# Nanobody edits against a flavobacterial cupin domain

The surface this nanobody covers combines exposed strands, flanking loops and a scattering of charged side chains. It belongs to a quercetin 2,3-dioxygenase C-terminal cupin domain-containing protein from Flavobacteriia, and the sequence here may be just one domain of that protein.

Target: MHNDLALDVITFKVANSYKTNYETKENDSNKLIHRAYFKSNVLIVSDAISKDYSQIDTFVIYICTEVFVKVLLENKEYELAMGETILIPASIKKLELVPEKKSKLLEVYL

Starting nanobody: EVQLVESGGGVVQPGGSLRLSCAASGSIFSASVLAWYRQAPGKQRELVALITAMGYIKSADSVKGRFTISRVNAKDTVYLQMNSLRPEDTALYYCYMQYDGIVTELEYWGQGTLVTVSS

Folding the sequences together gives this model.
């Protein structure tokens, strides 16, 4: 069972480690936790990003953790506000993330 | 190994026009965000305009209505059409390409092409 990862993340945040051990680069997928069963990246979105998922065959989950971001999918637009989650099915290989101001997302995939 | 090669810079009178070109190599161009940045002497590098893979465009307020970014994916080339040039547009202009896959993330800068607007 791998619910332990979510519990570990919560415990880490309560221990208040603001000294980050990962590099954070704006408009990139920054590795947060990579495990055999799932991977998560943090995105700091300050400018529009074009995502190309053509080289994976799994879904992607976005969770907005700060502000909000517009998610553009071909001819559709969604707004992802702080605390909201959107699942991008594996059949969708291209999307764009358009911020109004600097926003933060969690990007999760298998 | 992608290389970005800018061209089209030069000296021009106020009110004149220039067209910058940036040729890229590699298969990731059509899926990438393309942009032009500029840096004037003594100032920080700033975004001039960007164009996303799906065609979303953002331009700096200082150049809106005067500069137009475009891309031709068949030529792996991004352009900046610069009209109604002003002395404050004098800067080194850099081509920028960013590819964002979930596994592979790549960023490239050109060497820059100088634009001088003076009478």
């Amino acid at each position: 069972m791998h619910n332990d990862l979510a519990l570990d993340v919560i415990t880490f945040k309560v221990a208040n480690s603001y000294k980050t051990n990962y590099e954070t680069k704006e408009n990139d997928s920054n590795k947060l936790i990579h495990r055999a069963y799932f991977k998560s990246n943090v995105l700091i979105v300050s400018d529009a990003i074009s995502k190309d998922y053509s080289q994976i065959d799994t879904f992607v989950i976005y969770i907005c953790t700060e502000v909000f971001v517009k998610v553009l999918l071909e001819n559709k637009e969604y707004e992802l506000a702080m605390g909201e989650t959107i699942l991008i099915p594996a059949s969708i290989k291209k999307l764009e993330l358009v911020p109004e101001k600097k926003s933060k997302l969690l990007e999760v995939y298998l | 190994e992608v290389q970005l090669v800018e061209s089209g810079g030069g000296v021009v009178q106020p009110g004149g026009s220039l067209r910058l070109s940036c040729a890229a190599s590699g298969s990731i161009f059509s899926a990438s965000v393309l942009a032009w940045y500029r840096q004037a002497p003594g100032k920080q590098r700033e975004l001039v305009a960007l164009i996303t893979a799906m065609g979303y465009i953002k331009s700096a307020d200082s150049v809106k209505g005067r500069f137009t970014i475009s891309r031709v994916n068949a030529k792996d080339t991004v352009y900046l059409q610069m009209n109604s040039l002003r002395p404050e547009d004098t800067a080194l202009y850099y081509c920028y390409m960013q590819y964002d896959g979930i596994v592979t993330e790549l960023e490239y800068w050109g060497q820059g092409t100088l634009v001088t607007v003076s009478s």

Every structure and every effect on binding below is a computer prediction, with nothing measured. Numbering runs sequentially along each chain, without an antibody scheme.

In the starting model, CDR1 lies against target I49, S50 and D52. CDR2 spans from target D47 to the strand carrying E96, while CDR3 reaches target D52, the K25 to S29 loop and a patch around Y53. All edits are to the binder, and each variant is compared with the parent sequence, meaning the best design up to that point.

## CDR3 beside the target's D28 and D52

The first variant pairs Y99L with E105K and comes out far behind in the prediction. Leucine still touches target D52 but cannot make the tyrosine's hydrogen bond to it. K105 forms a salt bridge with target D28, yet gives up the glutamate's bonds to target S29 and K51 and sits near the like-charged target K25. Either edit could be responsible.

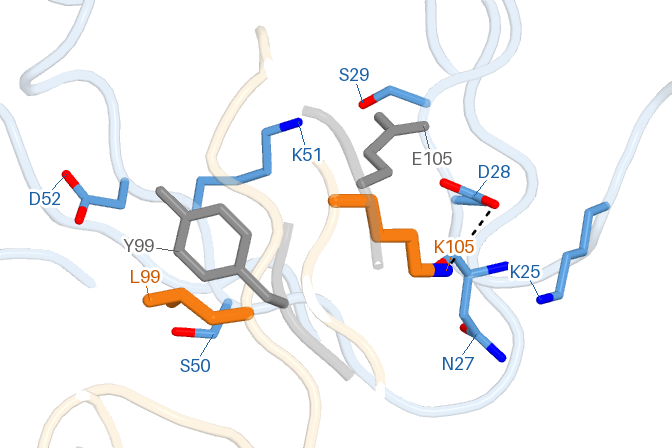
Y99L and E105K near target K25, D28, S29, K51 and D52, with old side chains in gray, new ones in orange and target residues in blue. In every panel, a dashed line is a polar contact in that particular model; a bond that most other predictions lack is treated as absent in the text.

D100G also lands far behind the parent sequence. The aspartate touches target I49 and lies close to the negative D28. Glycine removes that repulsion and keeps the backbone hydrogen bond to target D52, even adding one to S50, but it has no side chain to meet I49. Extra loop flexibility may be the larger cost.

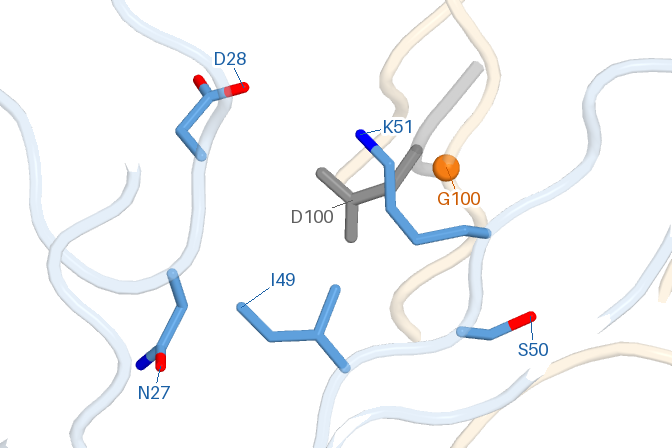
D100G with target N27, D28, I49, S50 and K51.

## CDR1 and CDR2 along the target's I49 and S50

With V33A, in CDR1, the prediction falls far behind. Valine rests against target I49 and S50, and with alanine the model no longer places the nanobody reliably. Trimming the branched side chain probably leaves a gap in the middle of the interface.

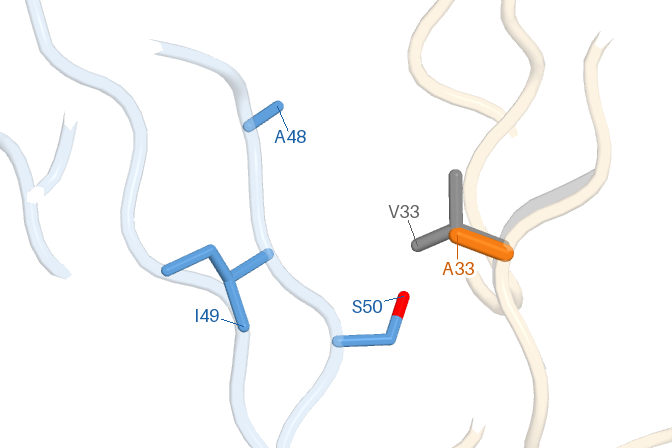
V33A beside target A48, I49 and S50.

A53K, in CDR2, comes out far behind as well. The alanine's backbone hydrogen-bonds to target S50 and E96, and the lysine variant has no dependable bound arrangement. A positive charge near E96 looks attractive, but a backbone held this close may leave little room for a long side chain.

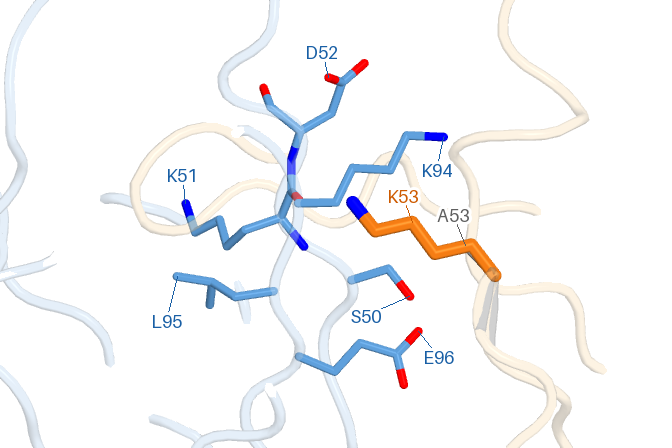
A53K, overlaid on the earlier design's pose, among target S50, K51, D52, K94, L95 and E96.

Combining V33S with L50F puts the design behind in the prediction. Serine trades the valine's nonpolar contact for a hydrogen bond to target S50, while phenylalanine keeps the leucine's contact with target D47 and extends to A48. Losing the cover over I49 may outweigh these gains, though the two edits cannot be separated.

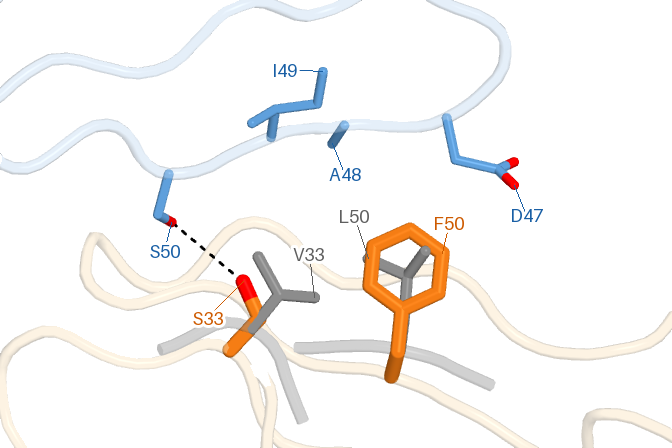
V33S and L50F against target D47, A48, I49 and S50.

Next, V33W with L50H finishes far behind. Rings replace the aliphatic side chains that meet target I49, S50 and D47, and no credible complex emerges. Crowding by tryptophan is a reasonable guess, but histidine may contribute.

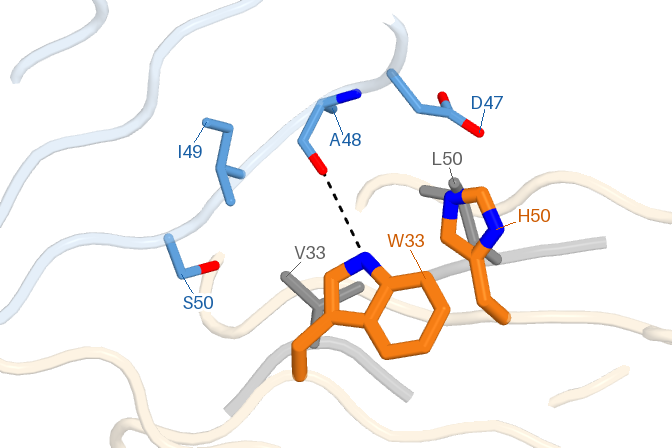
V33W and L50H alongside target D47, A48, I49 and S50.

## CDR3 at the loops and CDR1 at the strand

Q98Y comes out about level with the parent sequence, which is retained. Glutamine hydrogen-bonds to target D28 and the backbone of N27, whereas tyrosine makes no lasting contact. Binder D100 meanwhile gains a salt bridge to target K51. Either the glutamine's bonds are worth little or the rearrangement compensates.

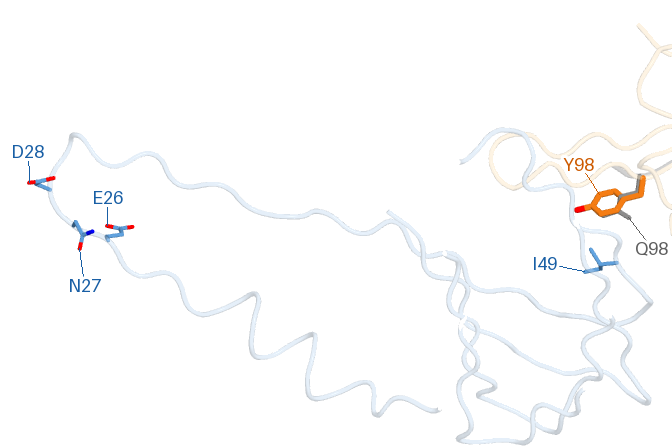
Q98Y near target E26, N27, D28 and I49.

For G101D, the predicted result is far behind. Glycine only grazes target S29, K51 and D52, and with aspartate the binding mode becomes uncertain. Placing a carboxylate near target D52, right after the binder's own D100, plausibly concentrates too much negative charge.

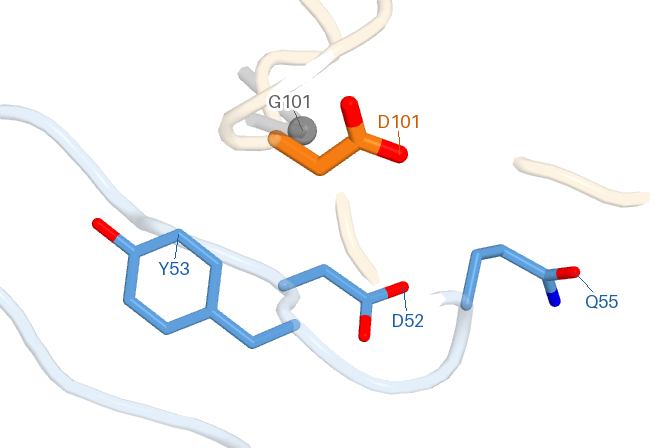
G101D with target D52, Y53 and Q55.

Back in CDR1, V33I trails the parent sequence in the prediction. Isoleucine meets target I49 and S50 just as valine does, while binder L50 loses touch with target D47. The contacts explain little here, though the added carbon may be too much for a snug site.

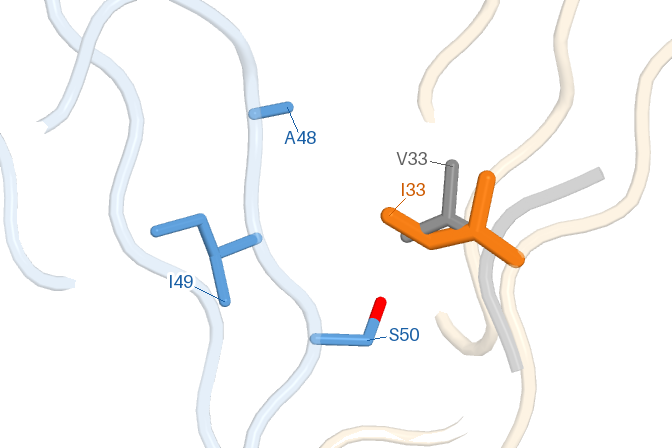
V33I facing target A48, I49 and S50.

## CDR2 at the target's E96 strand

G55Q together with Y56H comes out far behind. In the parent sequence, glycine just brushes target E96 and tyrosine lies against target A48 and V98. The variant cannot be placed with confidence. Glutamine might strain a turn that suits glycine, or the smaller, more polar histidine might cover the nonpolar pair poorly.

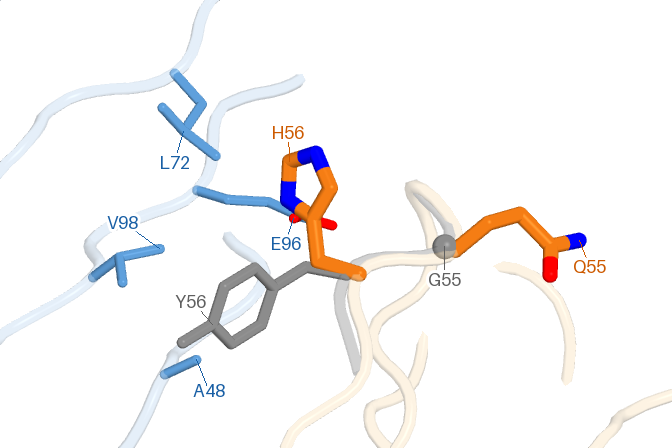
G55Q and Y56H, overlaid on the earlier design's pose, with target A48, L72, E96 and V98.

A53I likewise ends far behind in the prediction. The model finds no convincing complex to replace the one in which the alanine's backbone bonds to target S50 and E96. Since a charged and a nonpolar replacement fare alike, size is the likelier problem at this position.

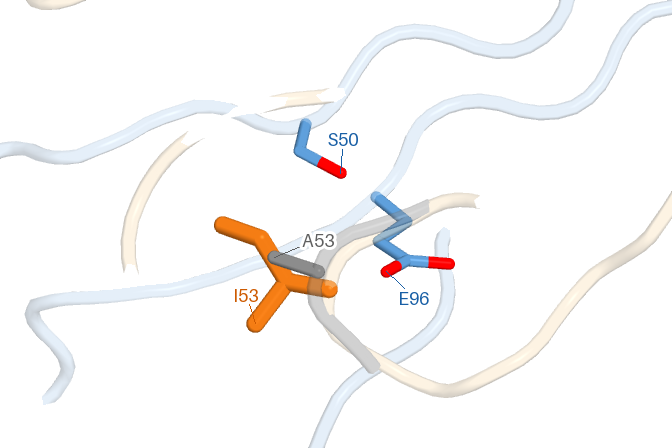
A53I next to target S50 and E96.

## CDR3 between the target's D28 and K51

D100L leaves the prediction roughly even, so the parent sequence stays. Leucine removes the repulsion with target D28, touches D28, I49 and K51, and preserves the backbone bond to D52. However, binder Q98 loses its bond to target D28, and binder E105 its salt bridge to target K51. Position 100 apparently needs no charge, even though glycine suits it poorly.

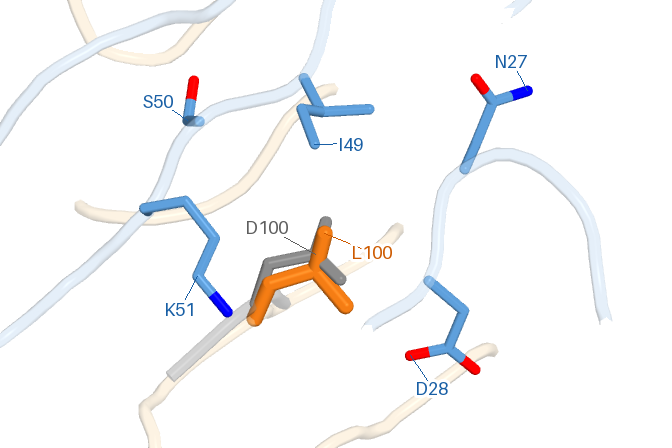
D100L among target N27, D28, I49, S50 and K51.

The variant with D100A and E105T comes out ahead in the prediction and becomes the parent sequence. Both original carboxylates sit close to target D28. Alanine keeps the backbone bond to target D52, and threonine hydrogen-bonds to D28 itself, while the glutamate's links to target S29 and K51 disappear. Relief of charge repulsion is the likely benefit, although neither edit can take the credit alone.

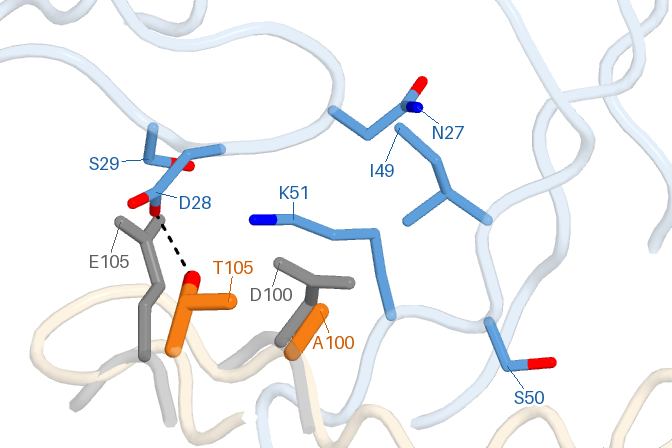
D100A and E105T with target N27, D28, S29, I49, S50 and K51.

## Around the target's A48

On this new background, Q98R comes out neither ahead nor behind and is not kept. Glutamine's hydrogen bond to the target N27 backbone gives way to a simple contact with N27 and a bond to the target A48 backbone. Arginine forms no salt bridge with the nearby acids. As with tyrosine, position 98 seems tolerant.

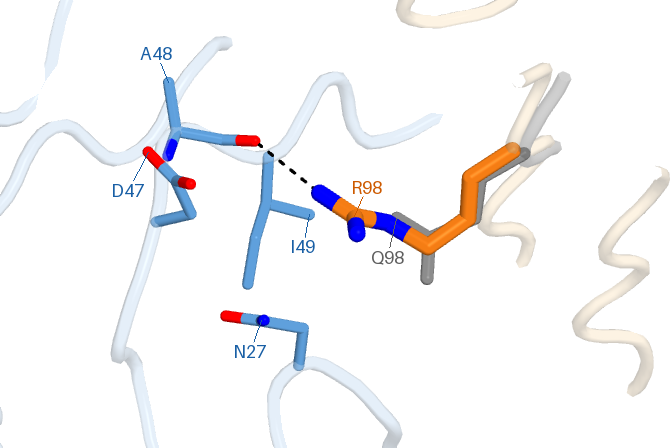
Q98R near target N27, D47, A48 and I49.

Y56W, in CDR2, essentially ties in the prediction, and tyrosine stays. Tryptophan covers the same target A48 and V98, suggesting that either large aromatic ring serves. Binder L50 loses contact with target D47 here, as it does with Q98R, so that contact appears dispensable.

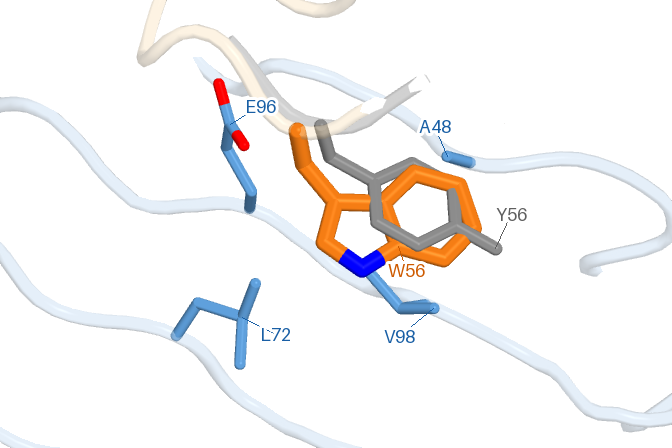
Y56W against target A48, L72, E96 and V98.

Pairing V33P with Q98A sends the design far behind. The edits replace the valine against target I49 and S50 and the glutamine bonded to target N27, and the model settles on no trustworthy complex. Proline, which restricts the backbone and removes its NH, is the stronger suspect given the other results at 33, but it is not tested alone.

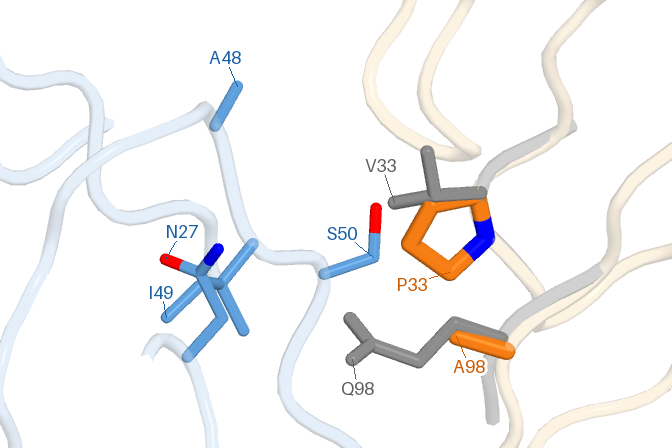
V33P and Q98A, overlaid on the earlier design's pose, with target N27, A48, I49 and S50.

## The CDR3 loop along the target's K51 and D52

G101S moves ahead in the prediction and is carried into the parent sequence. Serine makes the same backbone hydrogen bond to target K51 as glycine now does, with no new contact of its own. Elsewhere, binder I102 reaches target V60 and binder A31 touches target D52. A small neutral side chain may steady the loop without the charge that aspartate brings.

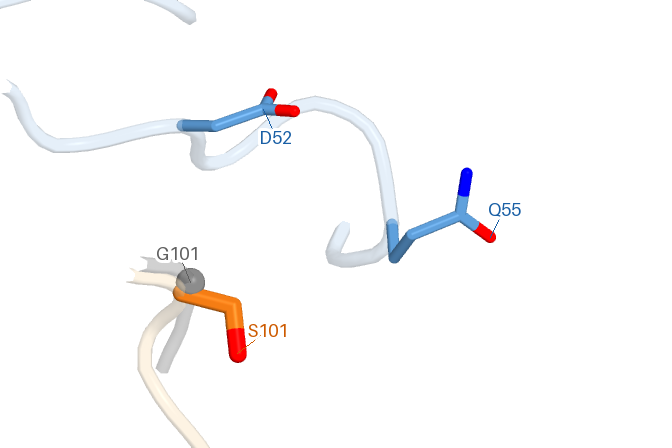
G101S beside target D52 and Q55.

A100D with T105E, restoring both original acids, comes out behind. D100 gains a salt bridge to target K51, and E105 regains hydrogen bonds to target S29. But glutamate again crowds the negative target D28 where threonine bonds to it, and the backbone bonds from binder S101 to target K51 and binder I102 to target N41 vanish. The neutral pair is thus favored with either glycine or serine at 101, despite the salt bridge on offer.

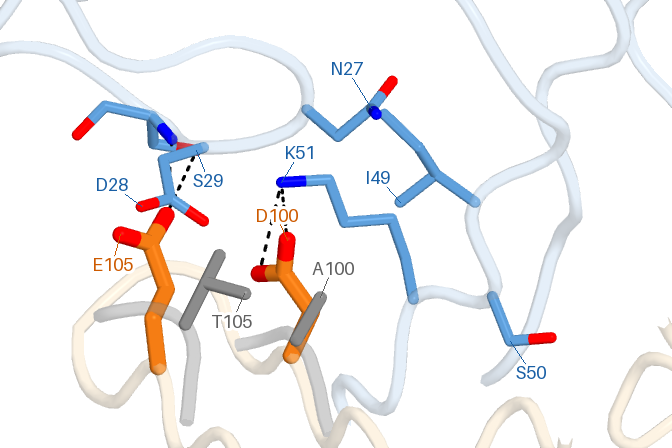
A100D and T105E with target N27, D28, S29, I49, S50 and K51.

## The whole interface

The best design overall carries D100A, G101S and E105T, all in CDR3. It comes out ahead of the start in the prediction, and its modelled interface is moderately confident.

Final nanobody: EVQLVESGGGVVQPGGSLRLSCAASGSIFSASVLAWYRQAPGKQRELVALITAMGYIKSADSVKGRFTISRVNAKDTVYLQMNSLRPEDTALYYCYMQYASIVTTLEYWGQGTLVTVSS

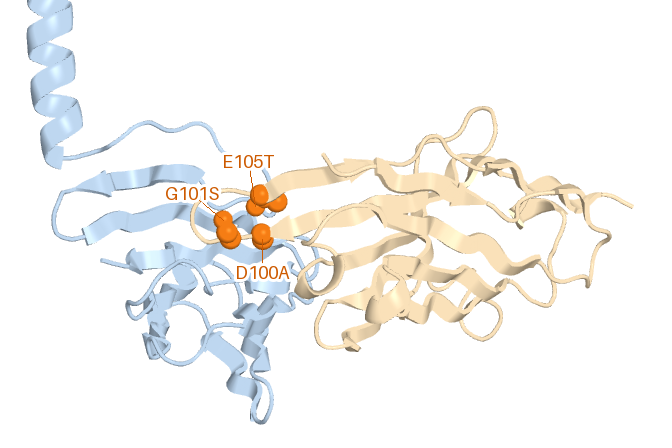
The final complex, with the target in pale blue, the binder in pale orange and the side chains that differ from the start as orange spheres.

Along the target's strands, the predictions favor a close fit. Binder position 33 does best as valine against target I49 and S50, since both alanine and isoleucine fall behind. Position 53 favors a small alanine, with its backbone bonded to target S50 and E96. At 56, tyrosine or tryptophan covers target A48 and V98.

In CDR3, they favor small, neutral side chains: A100 and S101, whose backbones bond to target D52 and K51, and T105, which bonds to target D28. Position 98 accepts glutamine, tyrosine or arginine about equally.

Other binder residues contribute contacts but are never edited alone, so their preferences remain open. T52 and M54 hold the target's E96 strand, Y99 bonds to target D52, and I102 nestles against target Y53, I56, V60 and Y109. Binder K58 and E107 form salt bridges with target D47 and K25, respectively.

The predictions argue against resizing position 33, adding bulk at 53, placing glycine at 100 or aspartate at 101, and keeping acids at both 100 and 105 beside the target's D28.